The starting design was a 94-residue minibinder directed at a metal-binding protein from Zobellella, possibly a single domain of it.

Target sequence: MVQQRRLFNPETEMTHAHDLLHTLLAHARPVPATHIHAFVAERFGKAARFCTCSHQDLSLDELLPIMQAKGKLVLTEQGWQLNFAEVCAH

Starting binder sequence: GKPLSPPPEITVMRNPKKGLALIKMIVVDENGEERVAGVLLDLAKKNRKVEFFFDGEKFQEMTFEEVFEEMKKRFSEENVRRFMEALMEVLKQQ

The two are predicted to dock like this:
């Protein structure tokens, strides 16, 4: 069995989905679908991998549908934006 | 630079299922750039600390007094007051 140095490197950290959500939350406008990869690469790096509480080692293309299905992100004609607001039952 | 002249846009968002609230302020600076600050509150927490952010940068959790001080560094006294009023209104609603 050959030892795999990279498989055991704990210094590589994945970007948690919350970091992306906070970045979009802090951004003033929706990010167009054609620009979301560049937007994310600029802030998290071209090689960024993402995680959630239940998923590990995701690409951005894997993360976005998950966040959309959970209702945390919405894609409109204007682009990707955070869906932080809940309908207030009260 | 001069203090920002236009009124701020202050948005309050709630996620009751998670016990979260967001207060966000957007102000246009001298260069026409949108400058954004806010706090993310976990209403279930008892330690009186909140997450503050400014222009995409997350800060360590801080007290409301520390938020006030950070806001004063960046915004006019009037805009800081409006932001803090929105924050207090959220806290008043249990």
């Amino acid at each position: 069995m050959v030892q795999q140095r990279r498989l055991f490197n704990p210094e590589t950290e994945m970007t948690h989905a919350h970091d992306l959500l906070h970045t979009l939350l802090a951004h003033a406008r929706p990010v167009p679908a054609t620009h979301i990869h560049a937007f994310v690469a600029e802030r998290f790096g071209k090689a960024a991998r993402f995680c959630t509480c239940s998923h590990q080692d995701l690409s951005l293309d894997e993360l976005l549908p998950i966040m959309q299905a959970k209702g945390k992100l919405v894609l409109t004609e204007q682009g990707w934006q955070l869906n932080f607001a809940e309908v207030c039952a009260h | 630079g001069k203090p920002l002249s236009p009124p701020p846009e202050i948005t309050v968002m709630r996620n009751p299922k998670k016990g979260l609230a967001l207060i966000k302020m957007i102000v246009v600076d001298e260069n026409g750039e949108e400058r954004v600050a806010g706090v993310l509150l976990d209403l279930a927490k008892k330690n009186r600390k909140v997450e503050f952010f400014f222009d995409g940068e997350k800060f360590q959790e801080m007290t409301f007094e520390e938020v006030f001080e950070e806001m004063k560094k960046r915004f006019s006294e009037e805009n800081v007051r409006r932001f803090m009023e929105a924050l207090m209104e959220v806290l008043k609603q249990q």

All structures and binding outcomes here came from a structure prediction model, not from measurement.

The binder presented its strands to the target. Its M13, L20, L22 and L40 gathered around target F84, with L22 also reaching L25. Along a target helix, binder F53 lay against L25 and A26, while binder E51 and K58 met H22. Binder K24 hydrogen-bonded to the backbone of target L25, and in the adjoining target loop, A28 touched binder V36 and R29 formed a salt bridge with binder E34. Each variant carried substitutions in the best binder so far, the incumbent.

Together, F53Y, K58E and E89A were predicted to be damaging. Binder F53 had covered target L25 and A26, and K58 had touched target H22, while E89 had no steady partner. The variant could not be placed confidently, and no single substitution could be blamed.

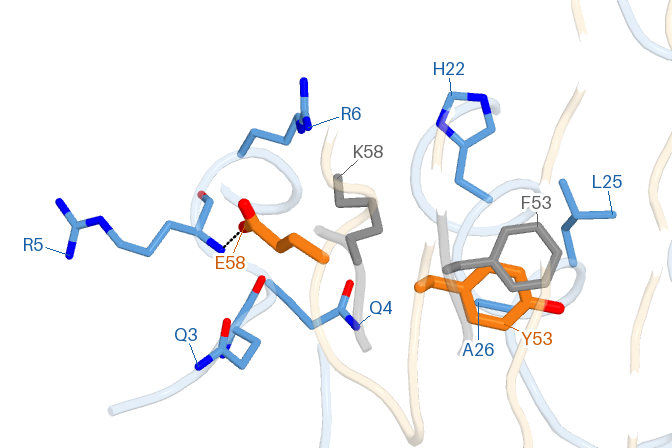
F53Y and K58E with target H22, L25 and A26; old side chains are gray, new ones orange and target residues blue. In every panel, a dashed line is a polar contact in that particular model; only those that persist from model to model count as bonds in the text.

K18I made the design less likely to bind, by the model. This loop lysine had no lasting target contact and the variant had no reliable pose, so the contacts left the result unexplained.

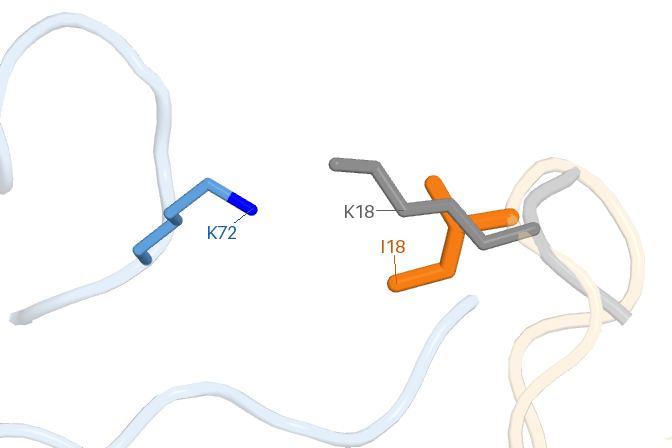
K18I, laid onto the earlier design's pose, with target K72.

The combination of M13L, P16K and E34W was predicted to weaken binding. No dependable pose emerged. Tryptophan could not reproduce E34's salt bridge to target R29, but altering M13 beside target F84 or removing the loop proline might also have mattered.

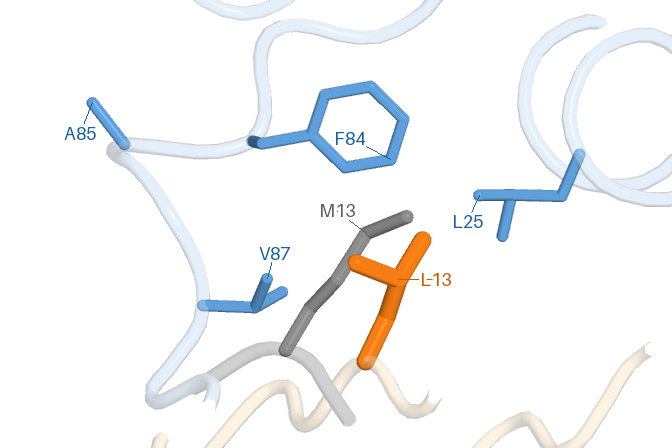
M13L with target L25, F84, A85 and V87.

V36M was damaging in the prediction. The valine had rested on target A28, whereas the variant's placement was uncertain. A long, flexible methionine may have fitted poorly where a compact, branched side chain had sat.

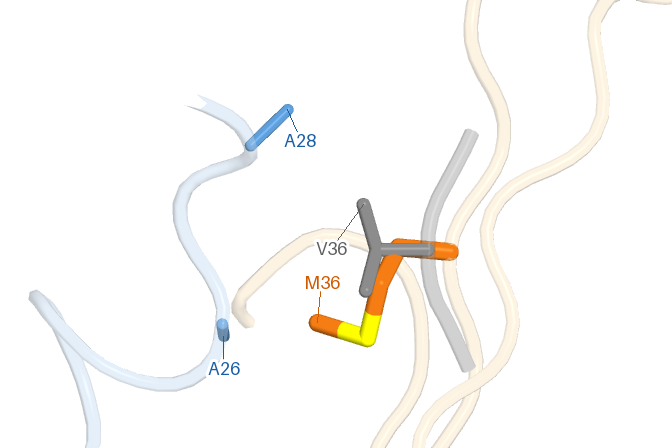
V36M, overlaid on the earlier pose, with target A26 and A28.

K58P was predicted to be tolerated, without displacing the incumbent. Proline gave up the lysine's contact with target H22, suggesting that this contact contributed little.

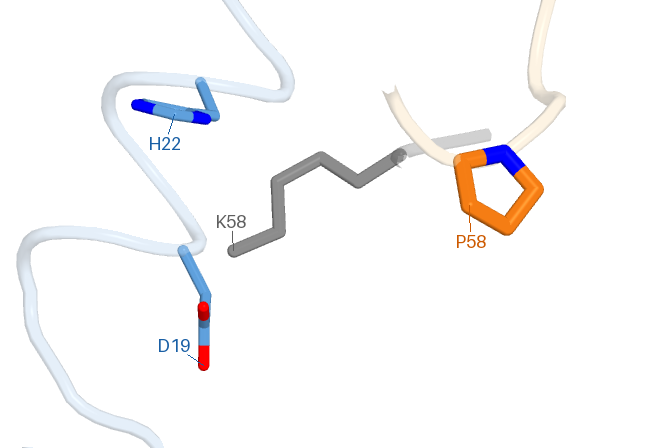
K58P with target D19 and H22.

K18N was predicted to be strongly advantageous and became the incumbent. Where lysine had lacked a steady partner, asparagine hydrogen-bonded to the backbone of target V87 and lay against A89. Binder N15 also gained a bond to the V87 backbone, and both N15 and P16 settled against target A85. Since isoleucine had fared poorly here, the benefit probably came from the short polar amide, beyond mere removal of a charge.

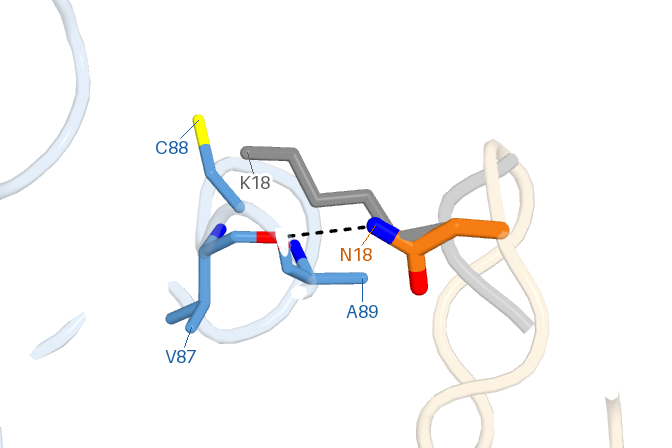
K18N with target V87, C88 and A89, the old binder laid onto the new pose.

With K24T, binding became far less likely, by the model. The incumbent's lysine had hydrogen-bonded to the backbone of target L25 and H27, and the variant found no convincing pose. Threonine was presumably too short to reach those carbonyls.

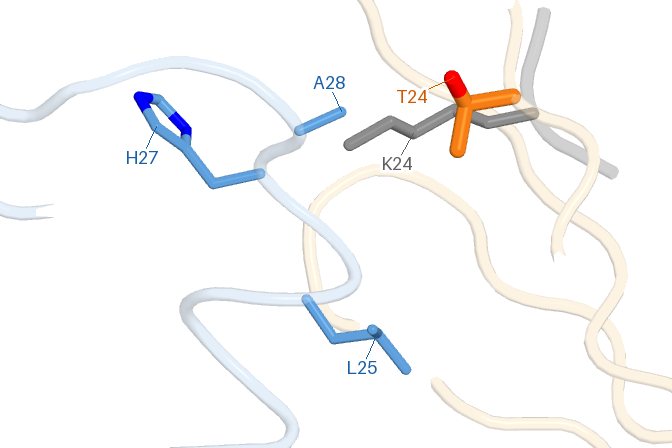
K24T with target L25, H27 and A28.

L20E was predicted to weaken binding greatly. In the incumbent, leucine nestled among target F84, V87 and A89; with glutamate, the complex could not be modelled confidently. Burying a charge among nonpolar side chains costs favorable interactions with water, a likely reason.

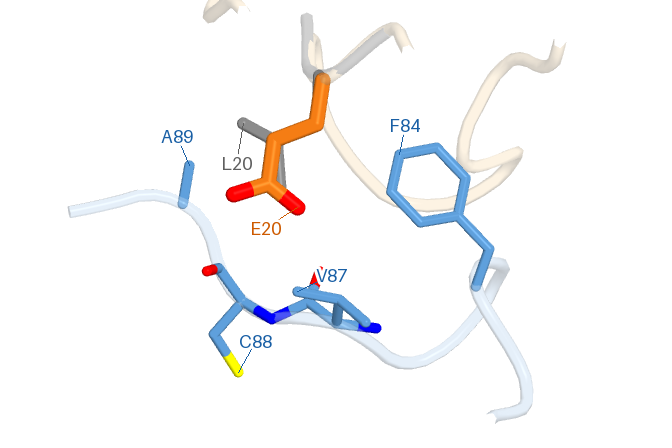
L20E, superposed on the earlier pose, with target F84, V87 and A89.

L20W, at the same position, was predicted to be damaging. Tryptophan kept the contacts with target F84 and A89 but lost V87. This patch seemed to select for shape as well as hydrophobicity, with leucine fitting better than a broad, rigid ring.

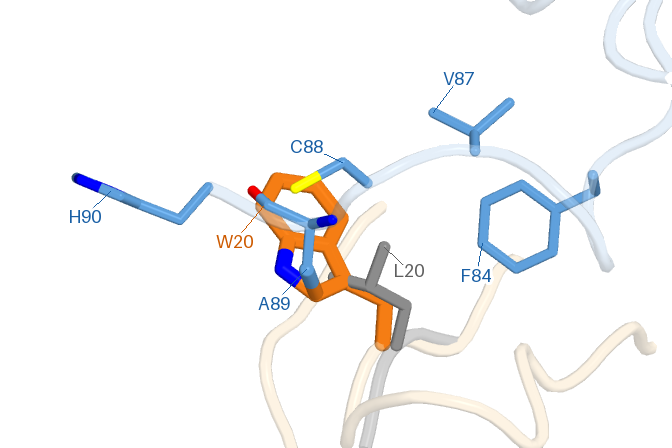
L20W with target F84, V87, A89 and H90.

The model rated R14W much less likely to bind. Both side chains only grazed target F84. Binder P16 lost its contact with target A85 while binder N15 gained a bond to that residue's backbone, small shifts that did not explain so large a decline.

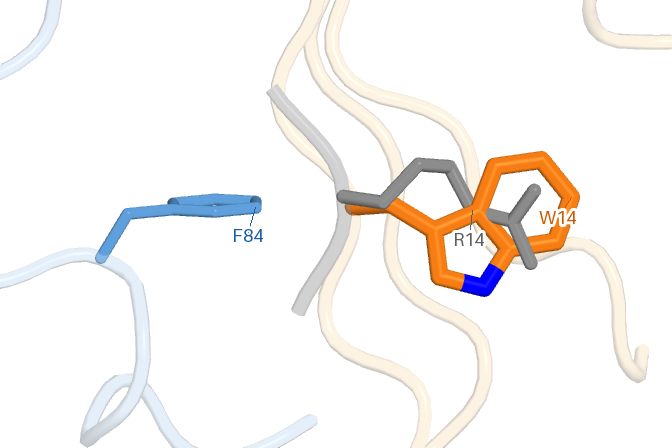
R14W with target F84.

E9D left predicted binding about the same, and the incumbent stayed. The shorter aspartate lost the salt bridge that glutamate had made with target R29, so that pairing appeared dispensable, perhaps because binder E34 also engaged R29.

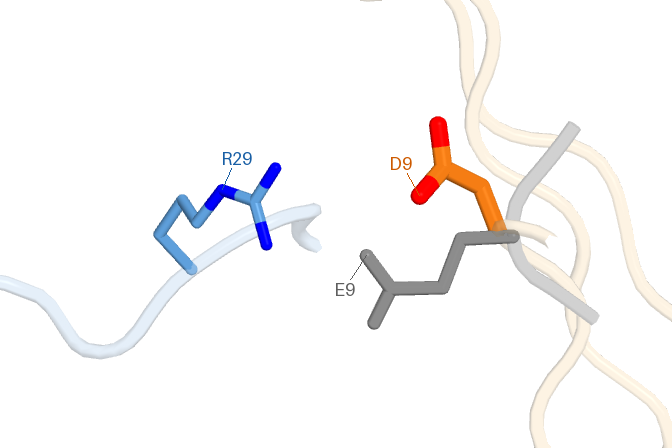
E9D with target R29.

N15M was predicted to be severely damaging. Asparagine had bonded to the backbone of target F84 and V87 while touching F84 and A85. Methionine's side chain could not donate such hydrogen bonds, which plausibly explained why the variant had no trustworthy pose.

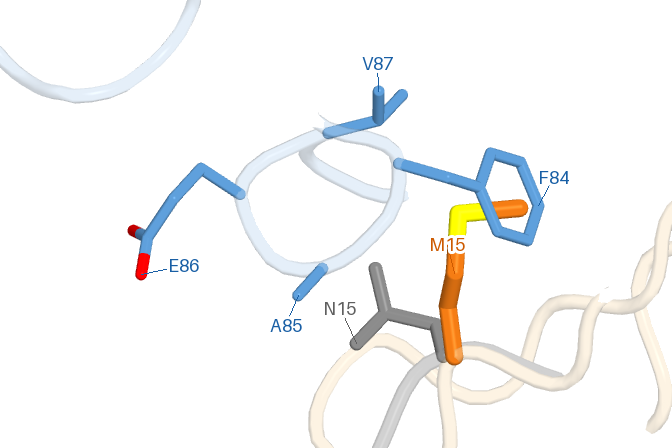
N15M, laid onto the earlier pose, with target F84, A85, E86 and V87.

F59L was tolerated in the model but was not carried forward. Phenylalanine had touched target H22, L25 and A26, whereas leucine reached only H22. Either the lost packing mattered little, or a new bond from binder K45 to the backbone of target H90 offset it.

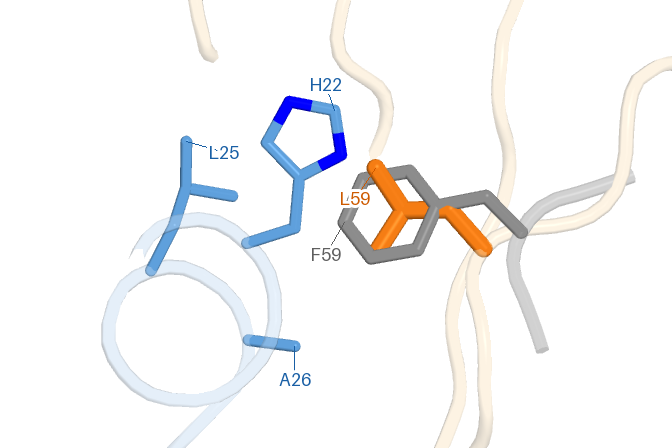
F59L with target H22, L25 and A26.

G56Y was predicted to strengthen binding and joined K18N in the incumbent. The loop glycine had made no steady contact. Tyrosine lay against target T23, A26, H27 and R43 and hydrogen-bonded to H27 and R43, while binder F53 gained a contact with target H22. An aromatic ring tipped with a hydroxyl apparently suited this partly polar surface.

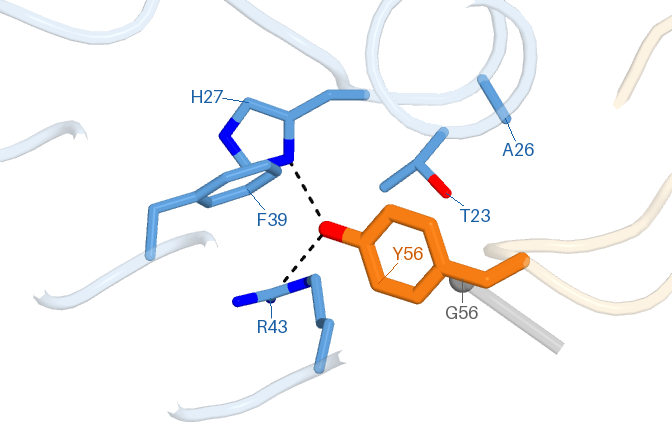
G56Y with target T23, A26, H27, F39 and R43.

For L40Y, the prediction was much weaker binding. Tyrosine retained leucine's contact with target F84 and added L25, and binder F59 gained contacts along the target helix. However, binder E51 lost its hydrogen bond to target H22, binder F53 parted from H22, and binder Y56 left target T23. The larger side chain may have pushed the interface out of register.

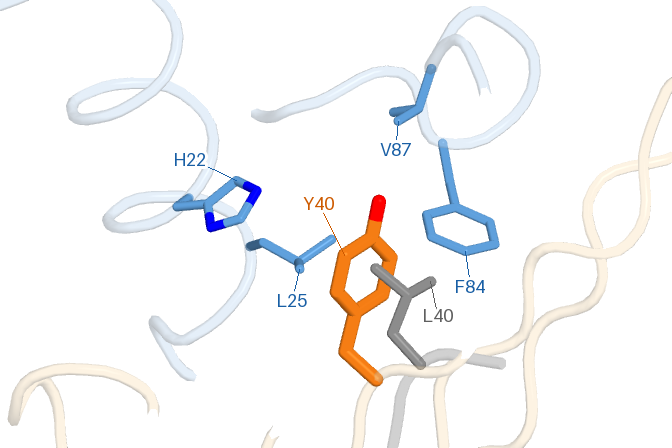
L40Y with target H22, L25, F84 and V87.

A variant combining N15M, K17M and Y56Q was far less likely to bind, by the model, and its pose was unresolved. It removed N15's amide from beside the target backbone, K17's charge from target E86, and Y56's ring from target H27 and R43. N15M had been very damaging alone and might have sufficed here.

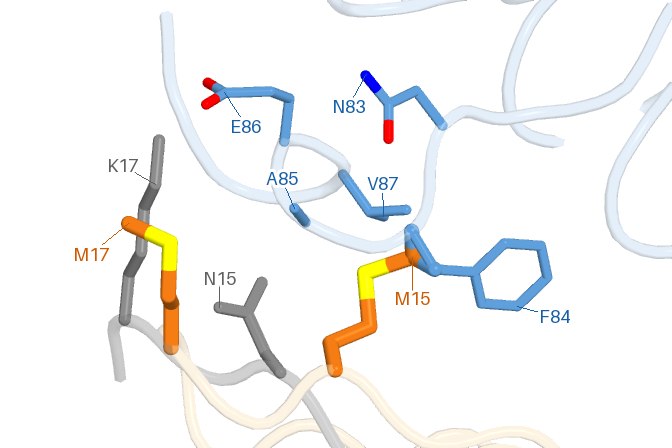
N15M and K17M with target F84, A85, E86 and V87.

N15F, L20W and E34K together sharply weakened predicted binding, leaving no reliable pose. Phenylalanine lacked N15's hydrogen-bonding amide, L20W had already fared poorly against the target's F84 patch, and lysine put a positive charge where E34 had paired with target R29. Their separate shares were unknown.

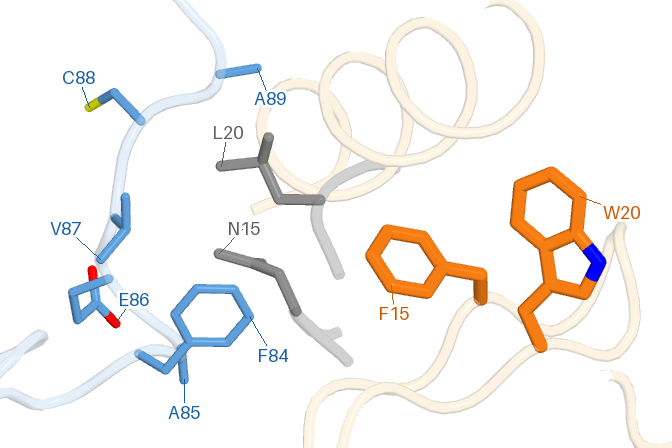
N15F and L20W, overlaid on the earlier pose, with target F84, A85, V87 and A89.

K17N was predicted to be damaging. It traded a salt bridge with target E86 for a hydrogen bond to the backbone of target A85, and binder E51, F53 and K58 each lost an interaction with target H22. The charge pair may have helped hold the whole binder in position.

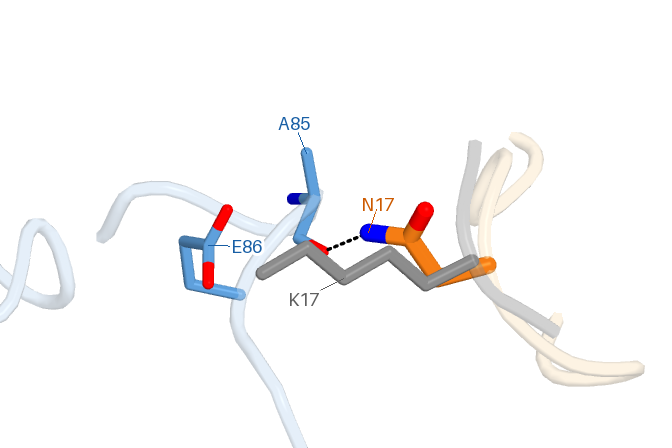
K17N with target A85 and E86.

M13E, K49R and K92R were jointly predicted to be advantageous, and all entered the incumbent. Glutamate lay against target F84 as methionine had, and binder positions 49 and 92 had no steady target contact before or after. The contacts did not explain the gain, and no one substitution could be credited.

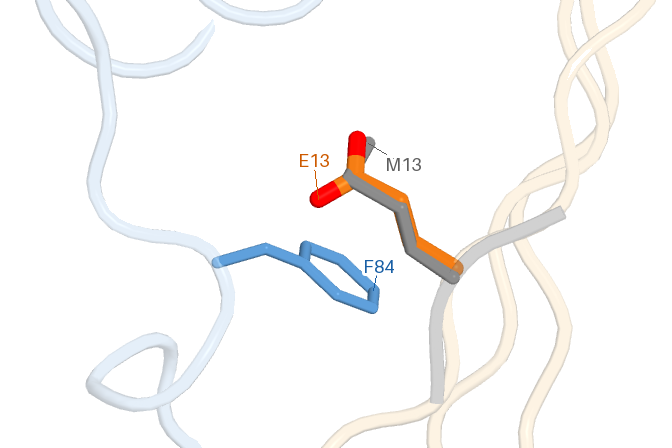
M13E with target F84.

That variant was the best overall. It carried M13E, K18N, K49R, G56Y and K92R, had a confidently modelled interface, and was predicted to be far more likely to bind than the starting design.

Final binder sequence: GKPLSPPPEITVERNPKNGLALIKMIVVDENGEERVAGVLLDLAKKNRRVEFFFDYEKFQEMTFEEVFEEMKKRFSEENVRRFMEALMEVLRQQ

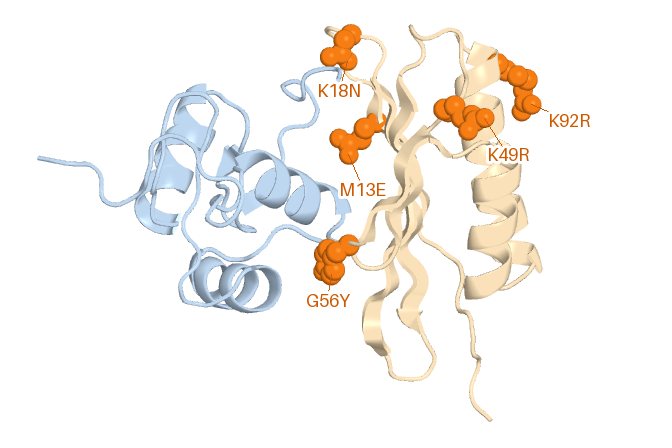
The final complex, with the target pale blue, the binder pale orange and side chains that differ from the start as orange spheres.

Taken together, the predictions favored a binder that surrounded target F84 with moderately sized nonpolar side chains, here L20, L22 and L40. A charge or a bulky ring at binder position 20, or tyrosine at 40, was disfavored, although the best design accommodated glutamate at 13. Along the target loop from F84 to A89, they favored asparagines at binder positions 15 and 18 to hydrogen-bond with the backbone, and lysine at 17 to pair with target E86. Hydrophobic replacements at 15 and 18 were best avoided, as was tryptophan at 14.

Around target H22 to R29, the predictions favored a long hydrogen-bond donor at binder position 24, a compact valine at 36, and tyrosine at 56 reaching target H27 and R43. Binder E34 and F53 stayed against target R29 and the helix respectively, though neither was changed alone. Binder positions 9, 58 and 59 could each surrender contacts at little predicted cost.